# Substitutions in a minibinder designed against a Ligilactobacillus NUDIX protein

Target, a NUDIX domain-containing protein from Ligilactobacillus: MKWENNYFEISGTENSFKIVQKTGGVVIAPQVLKKFILIRVKRMDQKEYWEFPRGFIENDESFEHGAIRELREEMNIVTSDIHDLGEIKIDSGLILSNVRMVLAKVPEYELSKIELQDSEKILDYRLFSIDELCNLIRNKELVDSFTRSICLELLLDKDI

Starting binder, 63 residues: MRDFGLDFLVKSFRSAQKMLADEFGGKKFSELTDEDFGDDEDAKALWKILKKFFKYYNIPLDN

Predicted structure:
């Protein structure tokens, strides 16, 4: 059998099926000077989380262009300074996925231009130093897997 | 916000659930049975896969 929409495909049988993320995705750490922008999002469990912004890559779009577009569309941030931090899997045991972690270097003058797209899900944004992010992790307040994975990449990269 | 989180994946699969419930039984997804699908083995397979997915994530079968 096969079922799909623009973003996902299910194929196979009850006992041997695949879920595929069709276009891929990007998760973005926007960096201003030595701090990082996270958004406060409300998820399906009705709880709020600090997360790095993320979104689907469109057809025929690179992860770099997708990151540039997502930051402009979701936060009114304009930058083309995108650095690859590598691949991450949504759930390697269930979903065939193609997600890239990226660092986006944002000019300081963009801070005054930040404007969240009005949605019922994105409630706020805030700048965090890497030490503040580490404290959130120690306090069990940063639980999104993509966000934690980028934090690990930032800690391992001594030039960030 | 369109992202690849679990909530968007669930929303995507809810539309498939509604299609199956409307086309094959006219009743709640959780109330469908093998017999409701007749000889449509593809629809039956999708139904079983969706049940496994929602059980795996502990998400209610009916919205």
């Amino acid at each position: 059998m096969k079922w799909e929409n623009n973003y996902f495909e299910i194929s196979g049988t009850e006992n041997s099926f695949k879920i595929v993320q069709k276009t891929g995705g990007v998760v973005i750490a926007p960096q201003v000077l030595k701090k990082f922008i996270l958004i406060r999002v409300k998820r399906m469990d009705q709880k709020e989380y600090w997360e790095f912004p993320r979104g689907f890559i469109e057809n025929d779009e690179s992860f770099e262009h997708g990151a540039i577009r997502e930051l402009r569309e979701e936060m009114n941030i304009v930058t083309s300074d995108i650095h690859d931090l590598g691949e991450i899997k949504i759930d390697s045991g269930l979903i065939l996925s193609n997600v890239r972690m990226v660092l986006a270097k944002v000019p300081e003058y963009e801070l005054s231009k930040i404007e969240l797209q009005d949605s019922e899900k994105i409630l706020d944004y805030r700048l965090f130093s890497i030490d503040e992010l580490c404290n959130l992790i120690r306090n069990k307040e940063l639980v999104d897997s993509f966000t934690r994975s980028i934090c690990l990449e930032l800690l391992l990269d001594k030039d960030i | 916000m369109r992202d690849f989180g679990l909530d968007f994946l669930v929303k995507s699969f809810r539309s498939a659930q509604k299609m199956l419930a409307d086309e094959f039984g006219g009743k709640k997804f959780s109330e469908l049975t093998d017999e409701d699908f007749g000889d449509d083995e593809d629809a039956k397979a999708l139904w079983k896969i969706l049940k496994k997915f929602f059980k795996y994530y502990n998400i209610p079968l009916d919205n």

The site was built mostly from target strands and loops. It included a hydrophobic stretch near the target's N-terminus (Met1, Trp3, Phe8, Ile10, Phe17 and Ile19), a region around Arg43, Met44 and Arg54 to Phe56, and a loop bearing Asp91, Leu94 and Ile95. The binder met these with its N-terminal loop, two helices and a C-terminal loop.

Nothing here was measured: every structure and every effect on binding is a computed prediction.

## 1. p.Arg2Lys

In the p.Arg2Lys variant, predicted binding was about as strong as in the starting design, which remained the current lead. Arg2, in the binder's N-terminal loop, had hydrogen-bonded to target Tyr7 while lying near the like-charged target Arg69. Lysine simply packed against Tyr7. Either the hydrogen bond was worth little, or relief from repulsion offset its loss.

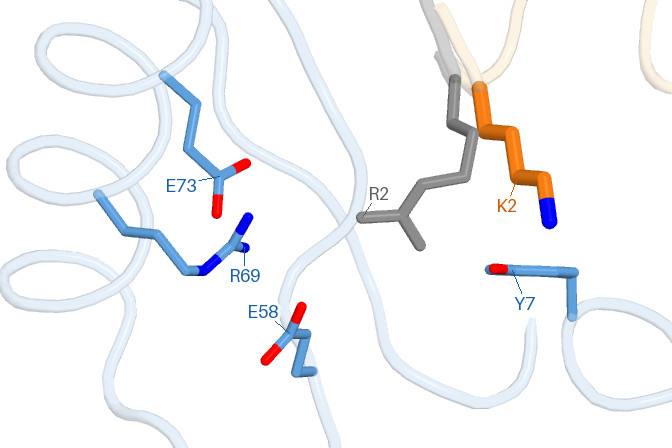
The binder's p.Arg2Lys substitution, with the old side chain in gray, the new one in orange, and target Tyr7, Glu58, Arg69 and Glu73 in blue. Each close-up shows one of several predicted models, with close polar atoms joined by dashes; some don't hold up in repeat predictions, and the text doesn't count them.

## 2. p.Ile49Phe

The p.Ile49Phe variant was predicted to engage the target far less strongly than the current lead. From the binder's second helix, Ile49 had packed against target Met1, Ile10, Thr13, Glu14 and Phe17. Phenylalanine kept Ile10 and Phe17 and reached Ile19 but gave up the others, and binder Lys52 lost its salt bridge to target Glu14. The ring was probably the wrong shape for this space.

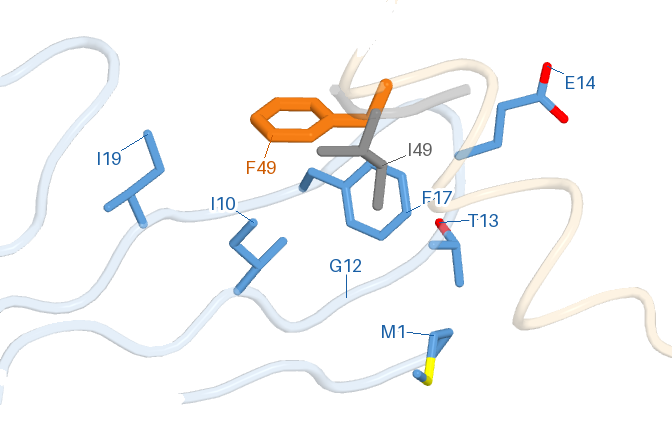
Binder p.Ile49Phe with target Met1, Ile10, Thr13, Glu14, Phe17 and Ile19.

## 3. p.Ala16Trp

Compared with the current lead, p.Ala16Trp was predicted to reduce affinity. Ala16, in the binder's first helix, had rested against target Trp3, whereas the much larger tryptophan found no stable contact. Binder Phe13 also lost touch with target Ile19, and binder Arg2 lost its hydrogen bond to target Tyr7. I suspect there was room here for little more than a methyl group.

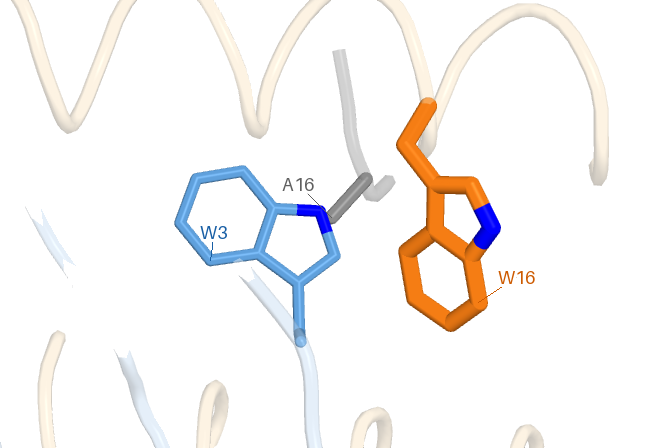
Binder p.Ala16Trp with target Trp3.

## 4. p.Leu46Ile

I'd call p.Leu46Ile a heavy loser for predicted binding. In the binder's second helix, both isomers packed against target Met1 and Trp3, and the only contact lost was between binder Ile49 and target Thr13. That hardly accounts for so large a drop, although isoleucine branches closer to the backbone and may have fitted less well.

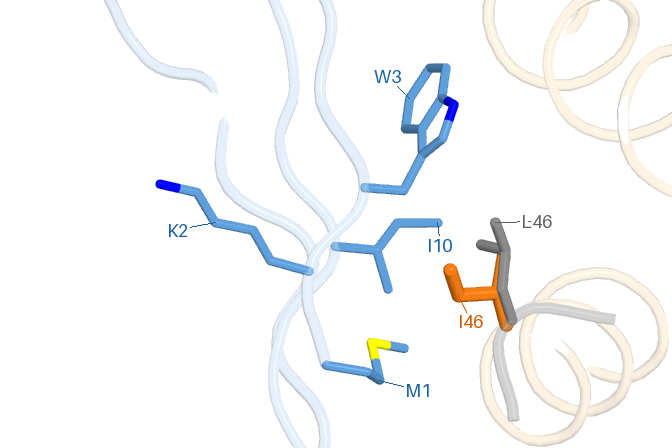
Binder p.Leu46Ile with target Met1, Lys2, Trp3 and Ile10.

## 5. p.Ile49Glu

In the p.Ile49Glu variant, predicted recognition of the target was far poorer than in the current lead. The complex could not be modelled with confidence, so the new contacts are unknown. A carboxylate would plausibly be unwelcome against target Ile10 and Phe17, with the acidic Glu14 nearby. Taken with the phenylalanine result, this suggested that binder position 49 needed both hydrophobicity and a compact shape.

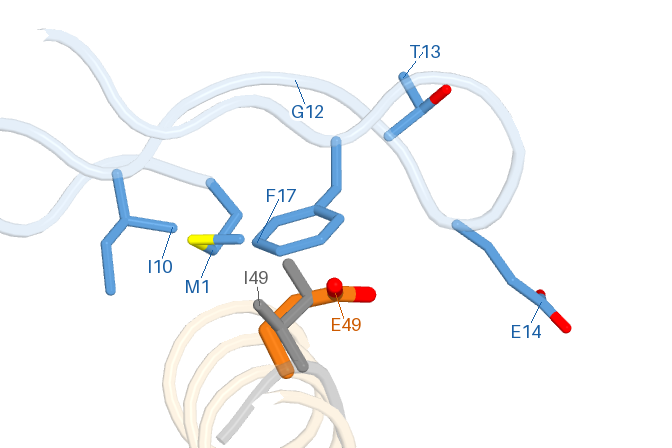
Binder p.Ile49Glu with target Met1, Ile10, Thr13, Glu14 and Phe17.

## 6. p.Arg2Val

With p.Arg2Val, the modelled association was about as strong as in the current lead, which was kept. Valine replaced the hydrogen bond to target Tyr7 with packing on target Tyr7 and Phe56. Apparently this binder loop position could do without a positive charge.

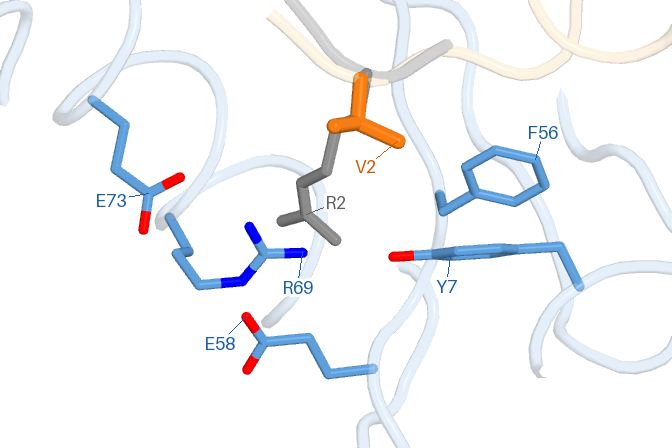
Binder p.Arg2Val with target Tyr7, Phe56, Glu58 and Arg69.

## 7. p.Leu9Met

The p.Leu9Met variant engaged the target more strongly in the prediction and became the current lead. Leu9, in the binder's first helix, had packed only on target Phe8. Methionine kept that contact and extended to target Ile95, while binder Ser12 and Phe13 also came to rest on target Phe8. The longer, unbranched side chain probably bridged the hydrophobic surfaces and let the helix settle more closely.

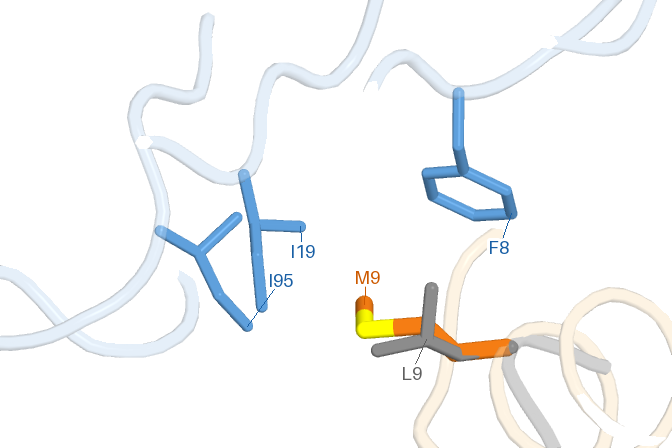
Binder p.Leu9Met with target Phe8, Ile19 and Ile95.

## 8. p.Phe13Arg

Relative to the new lead, p.Phe13Arg was predicted to reduce affinity sharply. Phe13, in the binder's first helix, had sat among target Trp3, Phe8, Ile10 and Ile19. With arginine, no reliable binding arrangement emerged. The likely cost was trading a well-packed ring for a charged group on a nonpolar surface.

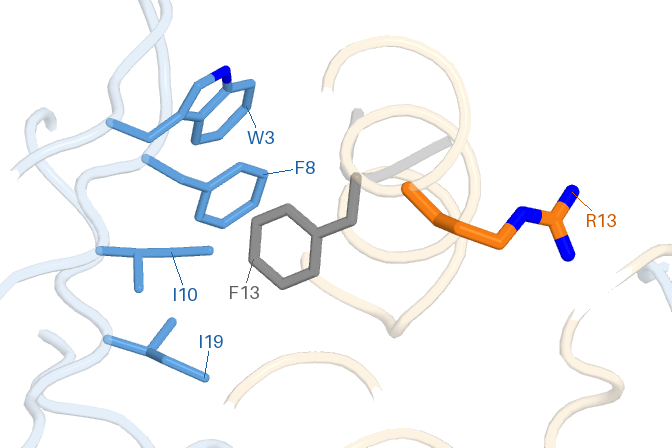
Binder p.Phe13Arg, with the variant superimposed on the earlier design's pose, and target Trp3, Phe8, Ile10 and Ile19.

## 9. p.Arg2Gln

I'd call p.Arg2Gln neutral for predicted binding, and the current lead stood. In that lead, binder Arg2 only grazed target Gly55 and Phe56. Glutamine packed on target Tyr7 and Phe56, and binder Met1 picked up target Glu70, but these additions seemed to count for little.

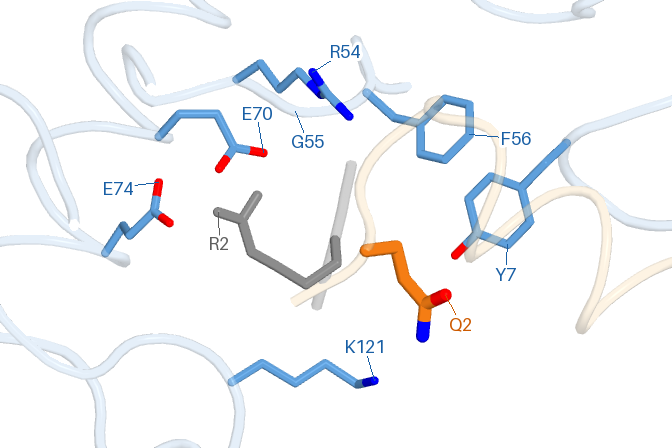
Binder p.Arg2Gln with target Tyr7, Gly55, Phe56 and Glu70.

## 10. p.Arg2Lys with Met9 in place

On this background, p.Arg2Lys gave predicted recognition about equal to the current lead's and was not adopted. Where arginine had brushed target Gly55 and Phe56, lysine hydrogen-bonded to target Tyr7. A hydrogen bond from a flexible terminus, in competition with water, may bring little net gain.

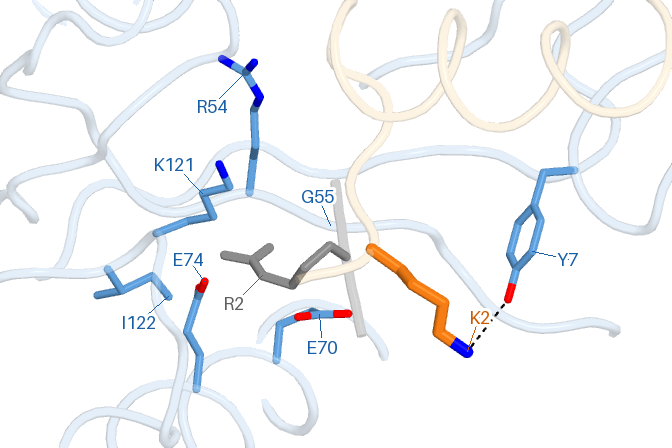
Binder p.Arg2Lys with target Tyr7, Arg54 and Gly55.

## 11. p.Arg2Ala

In the p.Arg2Ala variant, computed binding was about as strong as in the current lead, which again stood. Alanine exchanged arginine's glancing contacts for packing on target Tyr7 and Phe56. Since even a methyl group served, the side chain at binder position 2 probably contributed little.

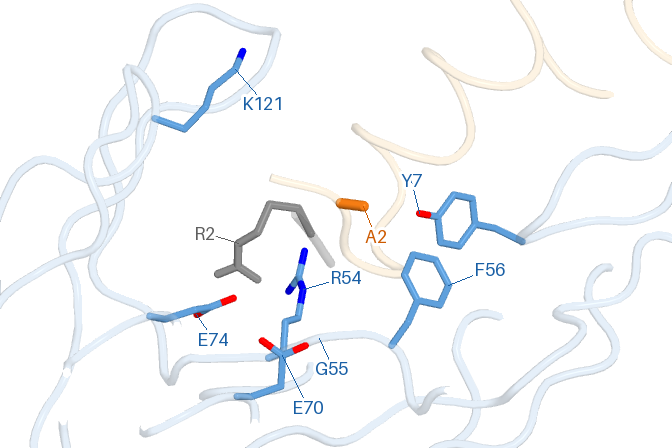
Binder p.Arg2Ala with target Tyr7, Gly55 and Phe56.

## 12. p.Ile59Trp

The p.Ile59Trp variant was predicted to engage the target less strongly than the current lead. In the binder's C-terminal loop, both residues packed on target Met44, so the extra bulk found no new partner. Binder Lys11 also came near the like-charged target Lys121. That may have contributed, but the contacts gave no firm explanation.

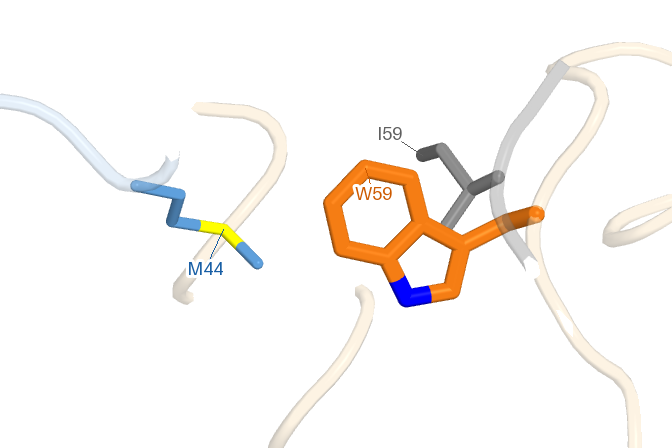
Binder p.Ile59Trp with target Met44.

## 13. p.Phe13Leu

Compared with the current lead, p.Phe13Leu was predicted to weaken affinity greatly. Leucine held on to target Trp3 and Ile10 but lost Phe8 and Ile19, and binder Leu46 slipped off target Ile10. New contacts, from binder Met9 to target Ile19 and from the backbone of binder Phe4 to target Arg54, did not compensate. With arginine also disfavored, the position seemed to need the broad face of a ring as well as hydrophobicity.

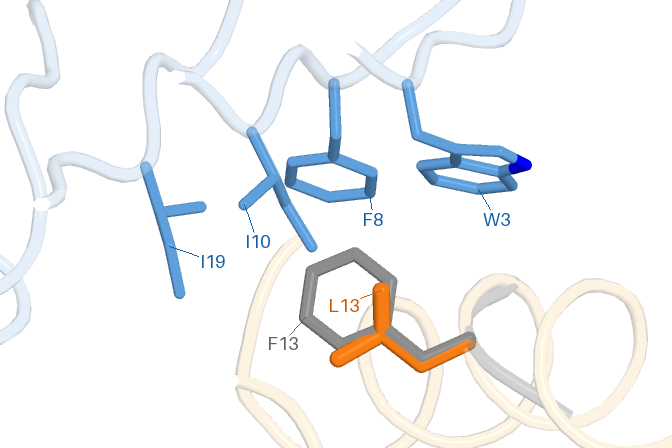
Binder p.Phe13Leu with target Trp3, Phe8, Ile10 and Ile19.

## 14. p.Phe8Tyr

I'd rate p.Phe8Tyr as neutral for predicted binding, and it was not carried forward. In the binder's first helix, either ring packed against target Tyr7, Phe8 and Phe56. Binder Arg2 gained a salt bridge to target Glu58, while binder Ser12 lost its packing on target Phe8. The aromatic cluster appeared to accept the hydroxyl without profiting from it.

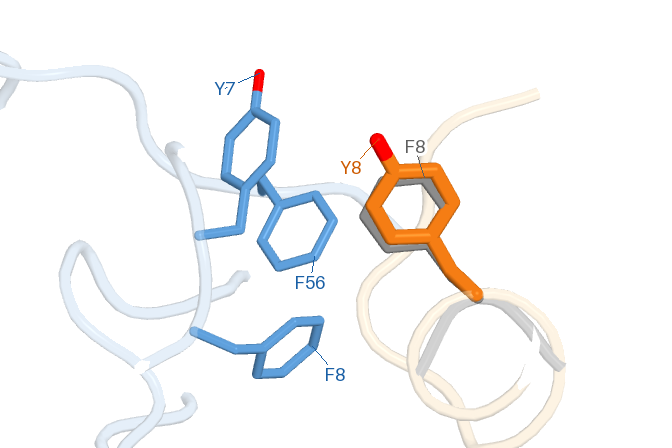
Binder p.Phe8Tyr with target Tyr7, Phe8 and Phe56.

## 15. p.Asp42Val

In the p.Asp42Val variant, modelled recognition was poorer than in the current lead. Aspartate and valine both packed on target Met1 from the binder's second helix, but binder Leu46 lost the contact it made with target Ile10 in the lead. Valine may have disturbed the local packing, though the contacts left the cause uncertain.

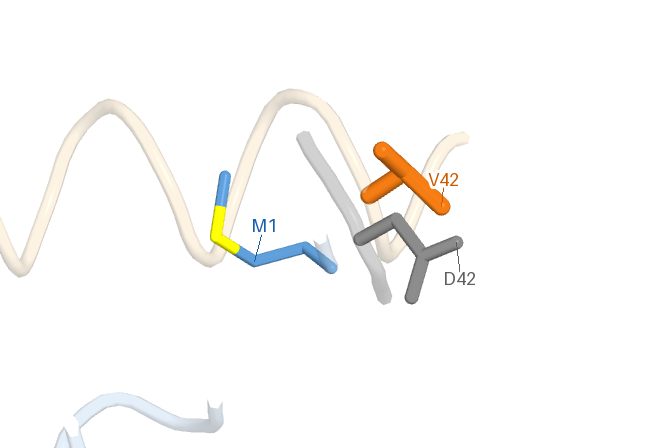
Binder p.Asp42Val with target Met1.

## 16. p.Leu46Glu

With p.Leu46Glu, predicted binding was far weaker than in the current lead. Binder Leu46 had packed on target Met1, Trp3 and Ile10, and glutamate kept only Met1 and Trp3. Stripping water from a charge in this setting was probably costly. Because isoleucine had also fared badly, leucine's shape seemed to matter along with its nonpolar character.

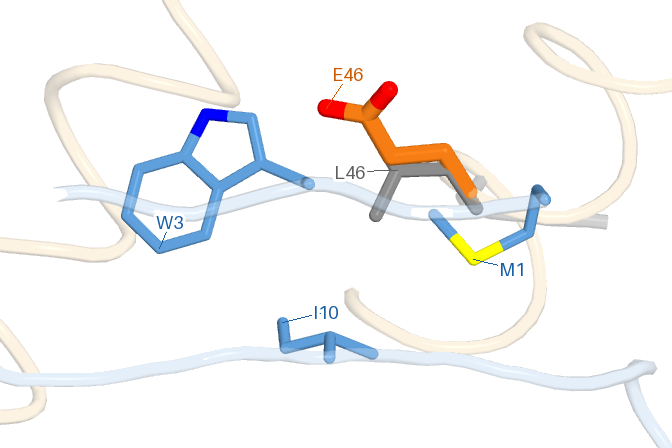
Binder p.Leu46Glu with target Met1, Trp3 and Ile10.

## 17. p.Ala16Asn

The p.Ala16Asn variant engaged the target far less strongly than the current lead in the prediction. Asparagine kept alanine's packing on target Trp3 and even added a hydrogen bond to it. However, binder Asp3 lost a salt bridge to target Arg54, and binder Lys11 approached target Lys121. Both replacements for Ala16 were larger and less helix-favoring, so either property could have unsettled the helix.

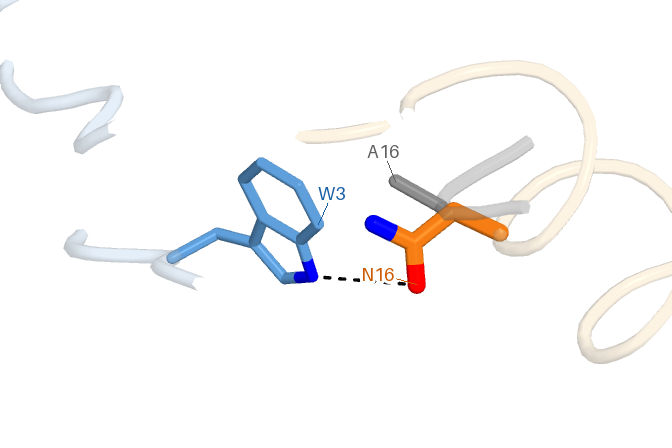
Binder p.Ala16Asn with target Trp3.

## 18. p.Tyr56Arg

Compared with the current lead, p.Tyr56Arg was predicted to enhance affinity, and it took over as lead with Met9 retained. Tyr56, in the binder's second helix, had hydrogen-bonded to target Asp91 and packed on target Leu94. Arginine made a salt bridge to Asp91 and kept the Leu94 packing, while binder Lys52 gained contact with target Phe17. A positive tip on a long aliphatic stem probably suited this part acidic, part hydrophobic loop.

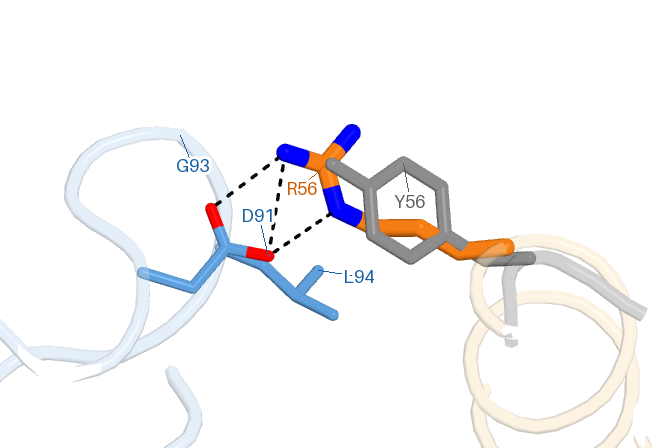
Binder p.Tyr56Arg with target Asp91, Gly93 and Leu94.

## 19. p.Phe4Pro

I'd call p.Phe4Pro a winner for predicted binding, and it became the current lead. From the binder's N-terminal loop, Phe4 had packed on target Gly25, Val26, Arg54, Gly55, Phe56, Ile90, Val99 and Phe146. Proline kept only the Arg54 to Phe56 segment and added a backbone hydrogen bond to Arg54. The loss of so much packing makes the gain hard to explain from contacts alone. Proline may have stiffened the loop in a shape that suited the target strand.

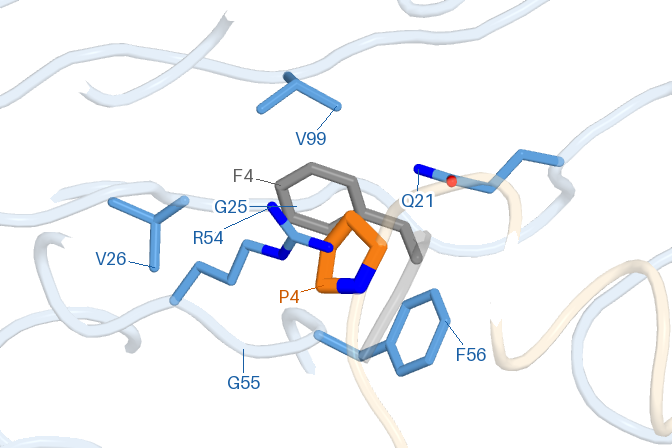
Binder p.Phe4Pro with target Gly25, Val26, Arg54, Gly55, Phe56 and Val99.

## The final design

The best design combined p.Leu9Met, p.Tyr56Arg and p.Phe4Pro. It was predicted to bind far better than the starting design, and its interface was modelled with confidence.

Final binder: MRDPGLDFMVKSFRSAQKMLADEFGGKKFSELTDEDFGDDEDAKALWKILKKFFKRYNIPLDN

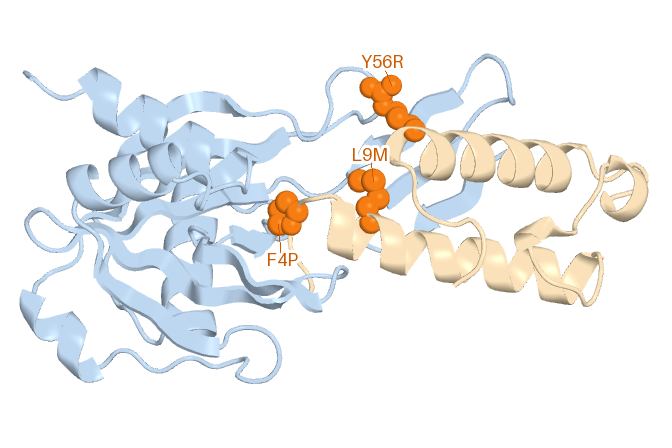
The whole final complex, with the target in pale blue, the binder in pale orange, and the side chains that differ from the start as orange spheres.

## What this target wants from a binder

The predictions favored closely fitted nonpolar side chains against the target's N-terminal hydrophobic surface. Binder Phe13, Leu46 and Ile49 appeared to carry this part of the interface, with a small Ala16 against target Trp3 and a flexible Met9 reaching from target Phe8 to Ile95. Either phenylalanine or tyrosine served at binder position 8.

Positive charge was favored at binder position 56, where arginine paired with target Asp91 while packing on Leu94. Proline was favored at binder position 4, alongside target Arg54 to Phe56. Binder Asp3 and Asp7 formed salt bridges with target Arg43, though neither was varied, and binder position 2 tolerated every residue tried.

The predictions argued against charge at binder positions 13, 46 and 49, and even against the hydrophobic replacements tried there. They also disfavored enlarging binder Ala16, or placing valine at position 42 or tryptophan at position 59. On this surface, the modelled preference was for a good fit over extra bulk or extra contacts.